Mutating a nanobody against Csm2

The target is the CRISPR system Cms protein Csm2 from Candidatus Lokiarchaeota.

Target sequence: MSYKSKRNYDGRKDDRGNSGNQLVLDIKRNAENILTEEDIEKFIDLSERFGTYCAKNGISTSQIRGIFQKVKRLPDDFESSKKELNLLRPKLAYQKGRFSKLGPLTEVLDDLIKKVKDDSTLKGFKNFFEAIIAYHKAAGGAE

Starting nanobody, numbered sequentially rather than by an antibody scheme: QVQLQESGGGLVQAGGSLRLSCAASGNTFTSFRMGWYRQAPGKEREFVAAIGFFGTTKYADSVKGRFTISRDNAKNTVYLQMNSLKPEDTAVYYCASRKKGYWGQGTQVTVSS

All complexes here are computed models, and all binding outcomes are predictions drawn from them, not measurements.

The first mutant changes serine 31 to arginine in the binder's CDR1 loop, and shows improved predicted binding. Ser31 offers only a backbone hydrogen bond with target Ile40. Arginine keeps that bond, lies against Asp39, Ile40 and Glu41, and forms salt bridges with both acids. Its length and positive charge seem well suited to this acidic patch. The mutant replaces the starting design as the reference, the best design so far, on which further mutations are made and judged.

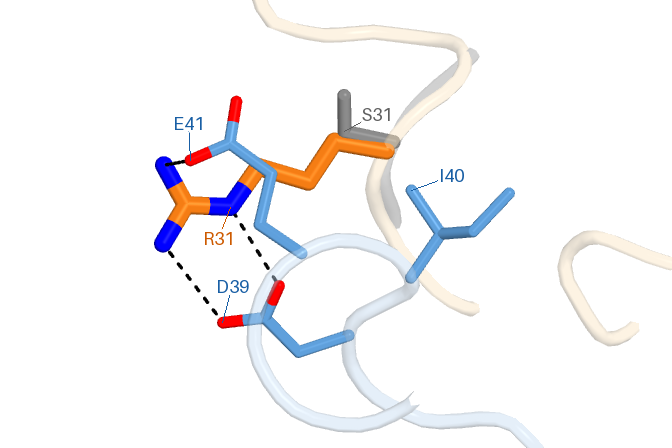
Serine 31 to arginine, with the old side chain in gray, the new one in orange, and target Asp39, Ile40 and Glu41 in blue. These views use one predicted model apiece and draw its polar contacts as dashes; some don't hold up in repeat predictions, and the text doesn't count them.

Arginine 33 to proline, also in CDR1, is expected to lower affinity sharply. Arg33 rests against target Thr36 and Glu38 and hydrogen bonds to the backbone of each. With proline, the binder cannot be placed reliably. Proline lacks both a long side chain and a backbone NH, and either loss could matter.

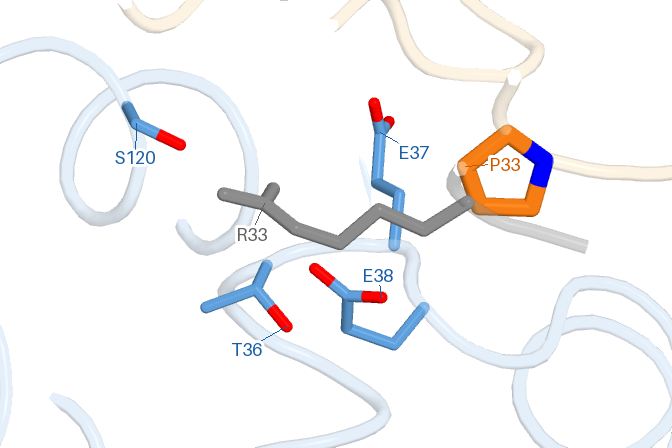
Arginine 33 to proline, beside target Thr36, Glu37, Glu38 and Ser120.

If we change threonine 56 to arginine in CDR2, predicted binding drops steeply. Thr56 hydrogen bonds to target Glu37 and sits against Ser120 and Lys123. The mutant yields no trustworthy complex, so we can only infer that arginine is too long for this spot.

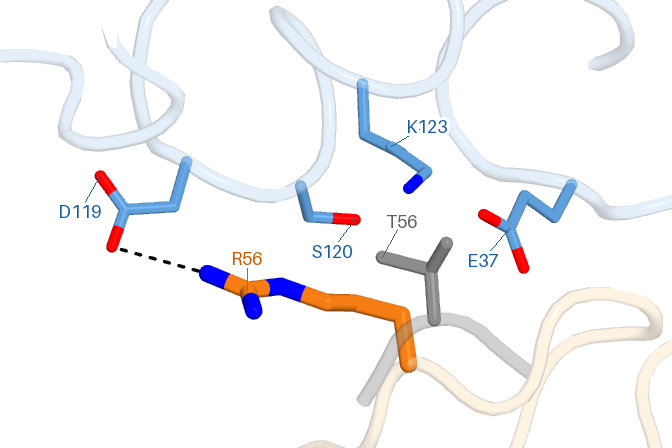
Threonine 56 to arginine, near target Glu37, Asp119, Ser120 and Lys123.

Carrying threonine 56 to serine, the binder is predicted to attach less firmly. Serine retains the bond to target Glu37 and the contact with Lys123, but loses Ser120, while binder Phe54 picks up target Ile40. Threonine's extra methyl group probably supplies useful packing.

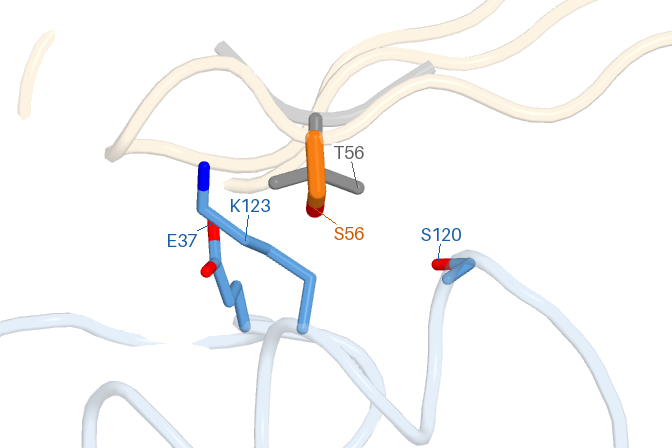
Threonine 56 to serine, with target Glu37, Ser120 and Lys123.

For phenylalanine 53 to valine in CDR2, we expect binding on par with the reference's. Phe53 touches target Glu37, Glu38, Asp39, Ile40 and Phe43. Valine reaches only Glu37 and Ile40, but preserves the backbone hydrogen bond with Glu37. Next door, binder Phe54 trades target Asn127 for Ile40. The ring at 53 appears dispensable despite its broad contact, though the reference keeps it.

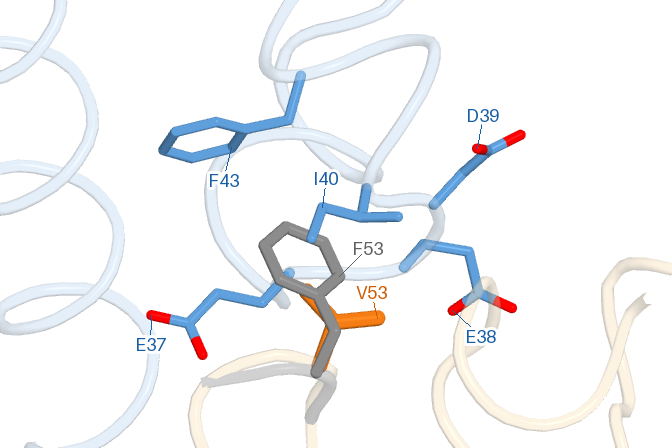
Phenylalanine 53 to valine, facing target Glu37 through Ile40 and Phe43.

The phenylalanine 54 to leucine mutant shows improved binding in the model. At this CDR2 position, both residues touch target Glu37, Phe43 and Asn127 and bond to Glu37 through their backbone. What is new is a hydrogen bond from the backbone of binder Thr56 to Glu37. A smaller hydrophobic side chain may let the loop settle more closely around that glutamate. Leu54 joins Arg31 in the reference.

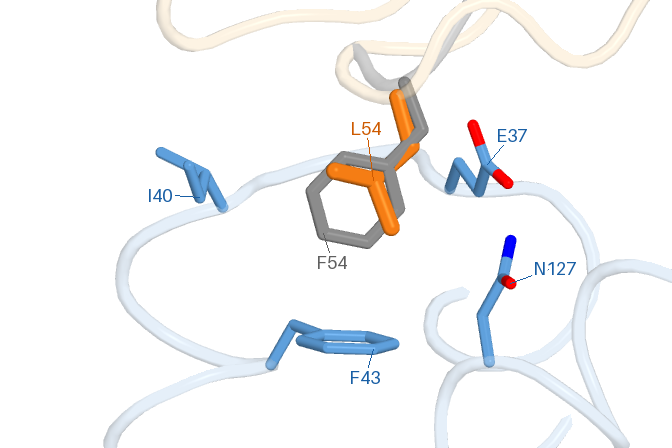
Phenylalanine 54 to leucine, among target Glu37, Ile40, Phe43 and Asn127.

Threonine 56 to serine, now made alongside Leu54, is expected to lower affinity greatly. Both hydrogen bonds to target Glu37 survive, as does the contact with Lys123, but Ser120 is again lost. The repeated result suggests that a hydroxyl alone is not enough here. The contacts do not explain why the penalty is larger this time.

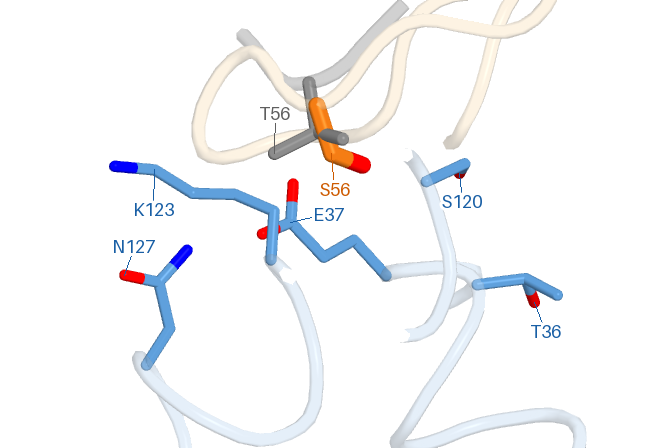
Threonine 56 to serine, surrounded by target Thr36, Glu37, Ser120, Lys123 and Asn127.

If we mutate arginine 33 to lysine, predicted binding falls a long way. Lysine stays against target Glu38 and even adds a salt bridge to it, but gives up the hydrogen bond and packing with Thr36. Elsewhere, binder Arg31 no longer packs against target Asp39, and binder Phe53 loses its backbone bond with Glu37. Positive charge alone apparently cannot replace arginine's broad guanidinium group.

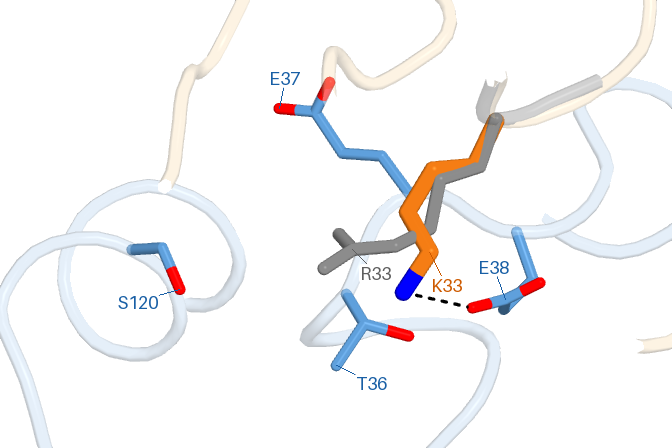
Arginine 33 to lysine, beside target Thr36, Glu37 and Glu38.

With phenylalanine 53 to asparagine, the binder is predicted to hold the target less firmly. Of the ring's contacts, only target Ile40 remains, and the backbone bond with Glu37 disappears, although binder Leu54 gains contact with Ile40. Since valine is tolerated, the lost bond or a polar amide beside a hydrophobic residue is a likelier cause than reduced size.

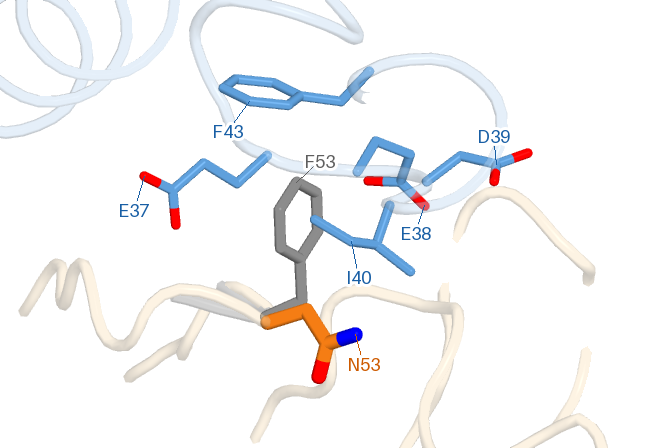
Phenylalanine 53 to asparagine, facing target Glu37 through Ile40 and Phe43.

For threonine 56 to glutamine, we expect much weaker binding than the reference's. No dependable arrangement emerges to compare with threonine's hold on target Glu37, Ser120 and Lys123. Glutamine can hydrogen bond, but like arginine it may be too long to do so here.

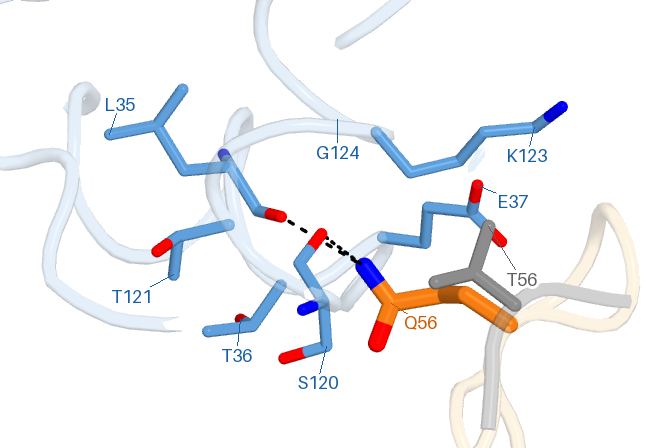
Threonine 56 to glutamine, with target residues including Glu37, Ser120 and Lys123.

The glycine 55 to asparagine mutant shows essentially unchanged predicted binding. Either residue at this CDR2 position only grazes target Glu37, so the added side chain seems to find nothing to do. The reference keeps glycine.

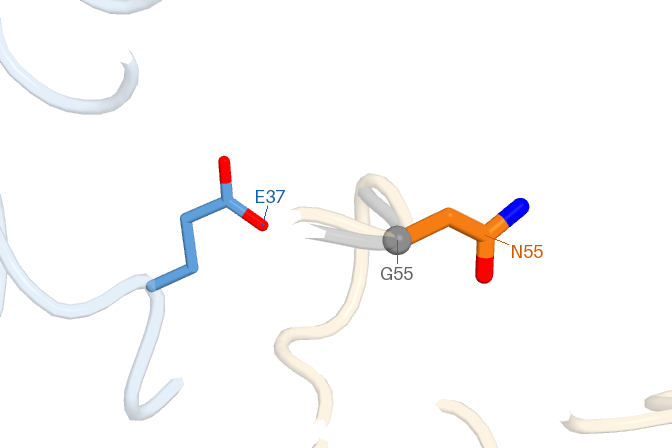
Glycine 55 to asparagine, near target Glu37.

Threonine 57 to valine, further along CDR2, is expected to leave affinity about intact. The swap replaces a hydroxyl with a methyl at a position that merely brushes target Ser120 before and after, which probably explains the indifference. Thr57 stays.

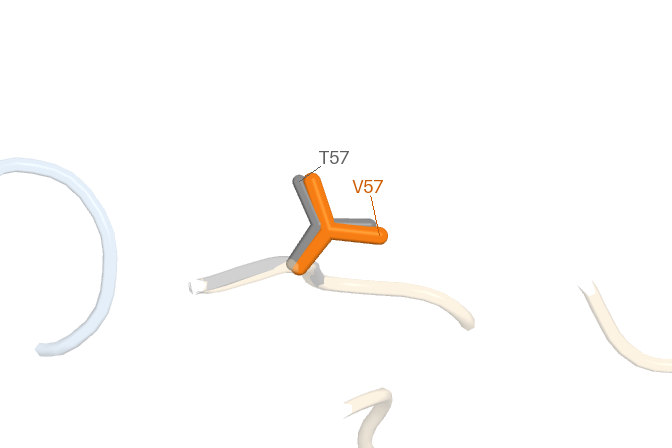
Threonine 57 to valine, with no target residue close enough to be drawn.

If we change phenylalanine 53 to alanine, predicted binding goes up. Alanine keeps the backbone bond with target Glu37 and packs only against Ile40, while binder Leu54 exchanges target Asn127 for Ile40. Alanine and valine are both nonpolar and both preserve the bond that asparagine loses, which may be what this position requires. The contacts do not show why alanine surpasses phenylalanine. Ala53 enters the reference with Arg31 and Leu54.

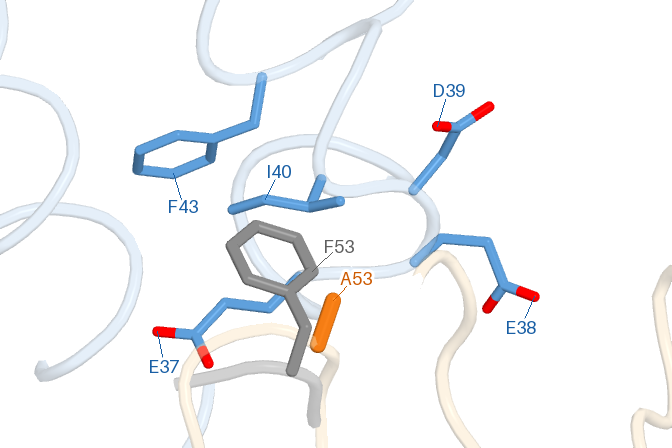
Phenylalanine 53 to alanine, facing target Glu37 through Ile40 and Phe43.

Carrying arginine 31 to leucine, the binder is expected to attach less firmly. Leucine maintains the backbone bond with target Ile40 and still lies against Ile40 and Glu41, but it leaves Asp39 and forms neither salt bridge. This supports the idea that arginine contributes through charge as well as bulk.

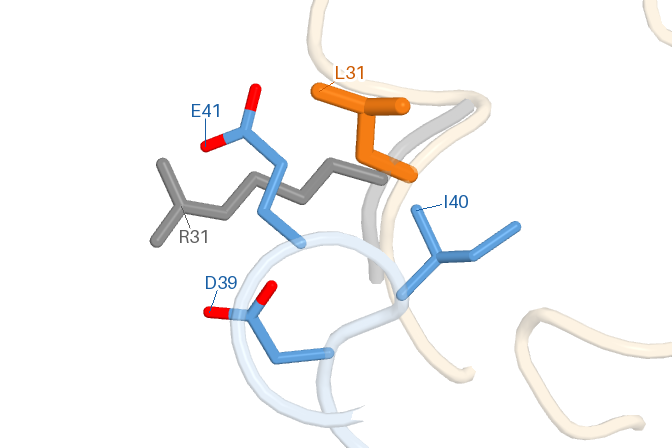
Arginine 31 to leucine, beside target Asp39, Ile40 and Glu41.

The leucine 54 to tryptophan mutant shows greatly reduced predicted binding. Leu54 fits against target Glu37, Ile40 and Phe43, whereas the mutant has no convincing placement on the target. The large indole ring plausibly crowds this patch.

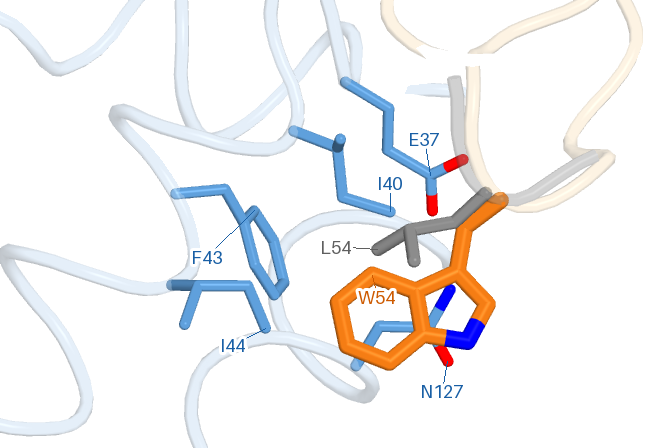
Leucine 54 to tryptophan, among target Glu37, Ile40, Phe43, Ile44 and Asn127.

Arginine 33 to glutamine is expected to lower affinity severely. Glutamine preserves the hydrogen bonds to the backbones of target Thr36 and Glu38, yet no longer packs against Thr36, and Lys99 in the binder's CDR3 loses a hydrogen bond to target Asn33. Lysine offers the charge and glutamine the hydrogen bonds, but neither packs against Thr36, so the site seems to need arginine's combination of features.

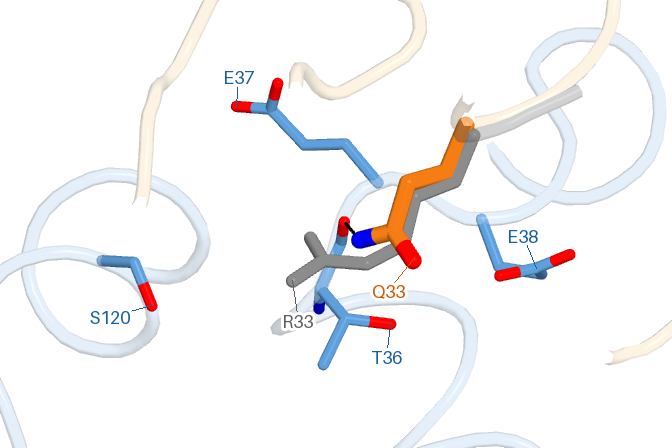
Arginine 33 to glutamine, beside target Thr36, Glu37 and Glu38.

If we mutate lysine 58 to tyrosine in CDR2, modelled binding goes far down. Tyrosine still touches target Ser120, but the salt bridge with Asp118 is gone. New hydrogen bonds link binder Arg33, Gly55 and Thr57 to target Thr36, Glu37 and Ser120, respectively. They fail to compensate, which suggests that the charge pair matters a great deal.

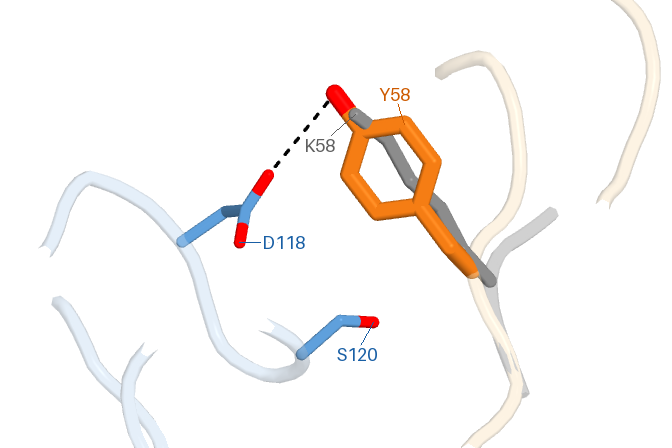
Lysine 58 to tyrosine, near target Asp118 and Ser120.

For leucine 54 to tyrosine, we expect binding far weaker than the reference's. Tyrosine keeps leucine's contacts with target Glu37, Ile40 and Phe43 and adds Asn127, and the backbone of binder Gly55 gains a bond to Glu37. These contacts do not account for the loss. Still, all three aromatic residues tried here fare worse than leucine, hinting at a limit on size or shape.

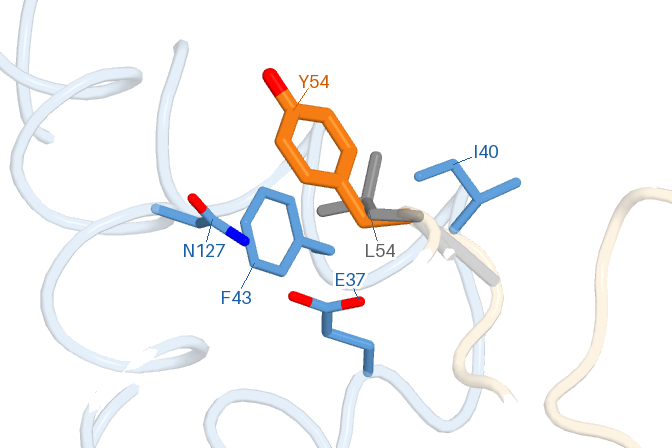
Leucine 54 to tyrosine, among target Glu37, Ile40, Phe43 and Asn127.

The best design overall combines serine 31 to arginine, phenylalanine 53 to alanine and phenylalanine 54 to leucine. It is predicted to bind far better than the starting nanobody, with moderate confidence in its modelled interface.

Final sequence: QVQLQESGGGLVQAGGSLRLSCAASGNTFTRFRMGWYRQAPGKEREFVAAIGALGTTKYADSVKGRFTISRDNAKNTVYLQMNSLKPEDTAVYYCASRKKGYWGQGTQVTVSS

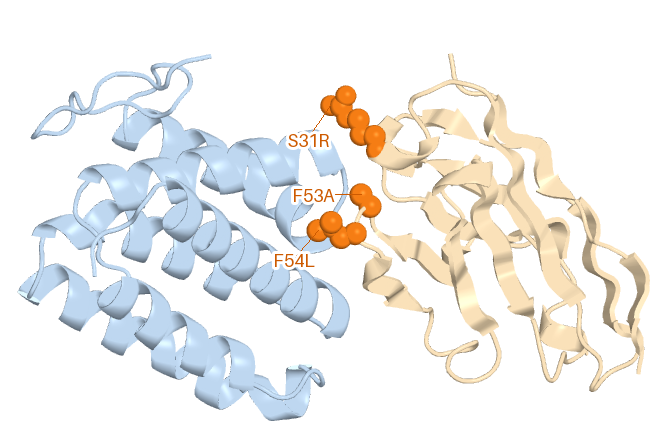
The final complex, with the target in pale blue, the binder in pale orange, and side chains that differ from the start as orange spheres.

The predictions favor a binder that meets the target's acidic stretch from Glu37 to Glu41 with positive side chains and backbone hydrogen bonds. In CDR1, that means arginine at 31 to pair with target Asp39 and Glu41, and arginine specifically at 33 to hold Thr36 and Glu38. Binder Phe32 and Lys99 also touch this stretch, but their preferences are untested.

In CDR2, they favor a small nonpolar residue at 53 that preserves the backbone bond with target Glu37, and leucine at 54 against Ile40 and Phe43. Threonine at 56 links target Glu37 with Ser120 and Lys123, and lysine at 58 pairs with Asp118. Binder positions 55 and 57 each tolerate the one change tried. The choices to avoid are replacing Arg33 or Thr56, even conservatively, removing the charge at 31 or 58, and placing asparagine at 53 or an aromatic ring at 54.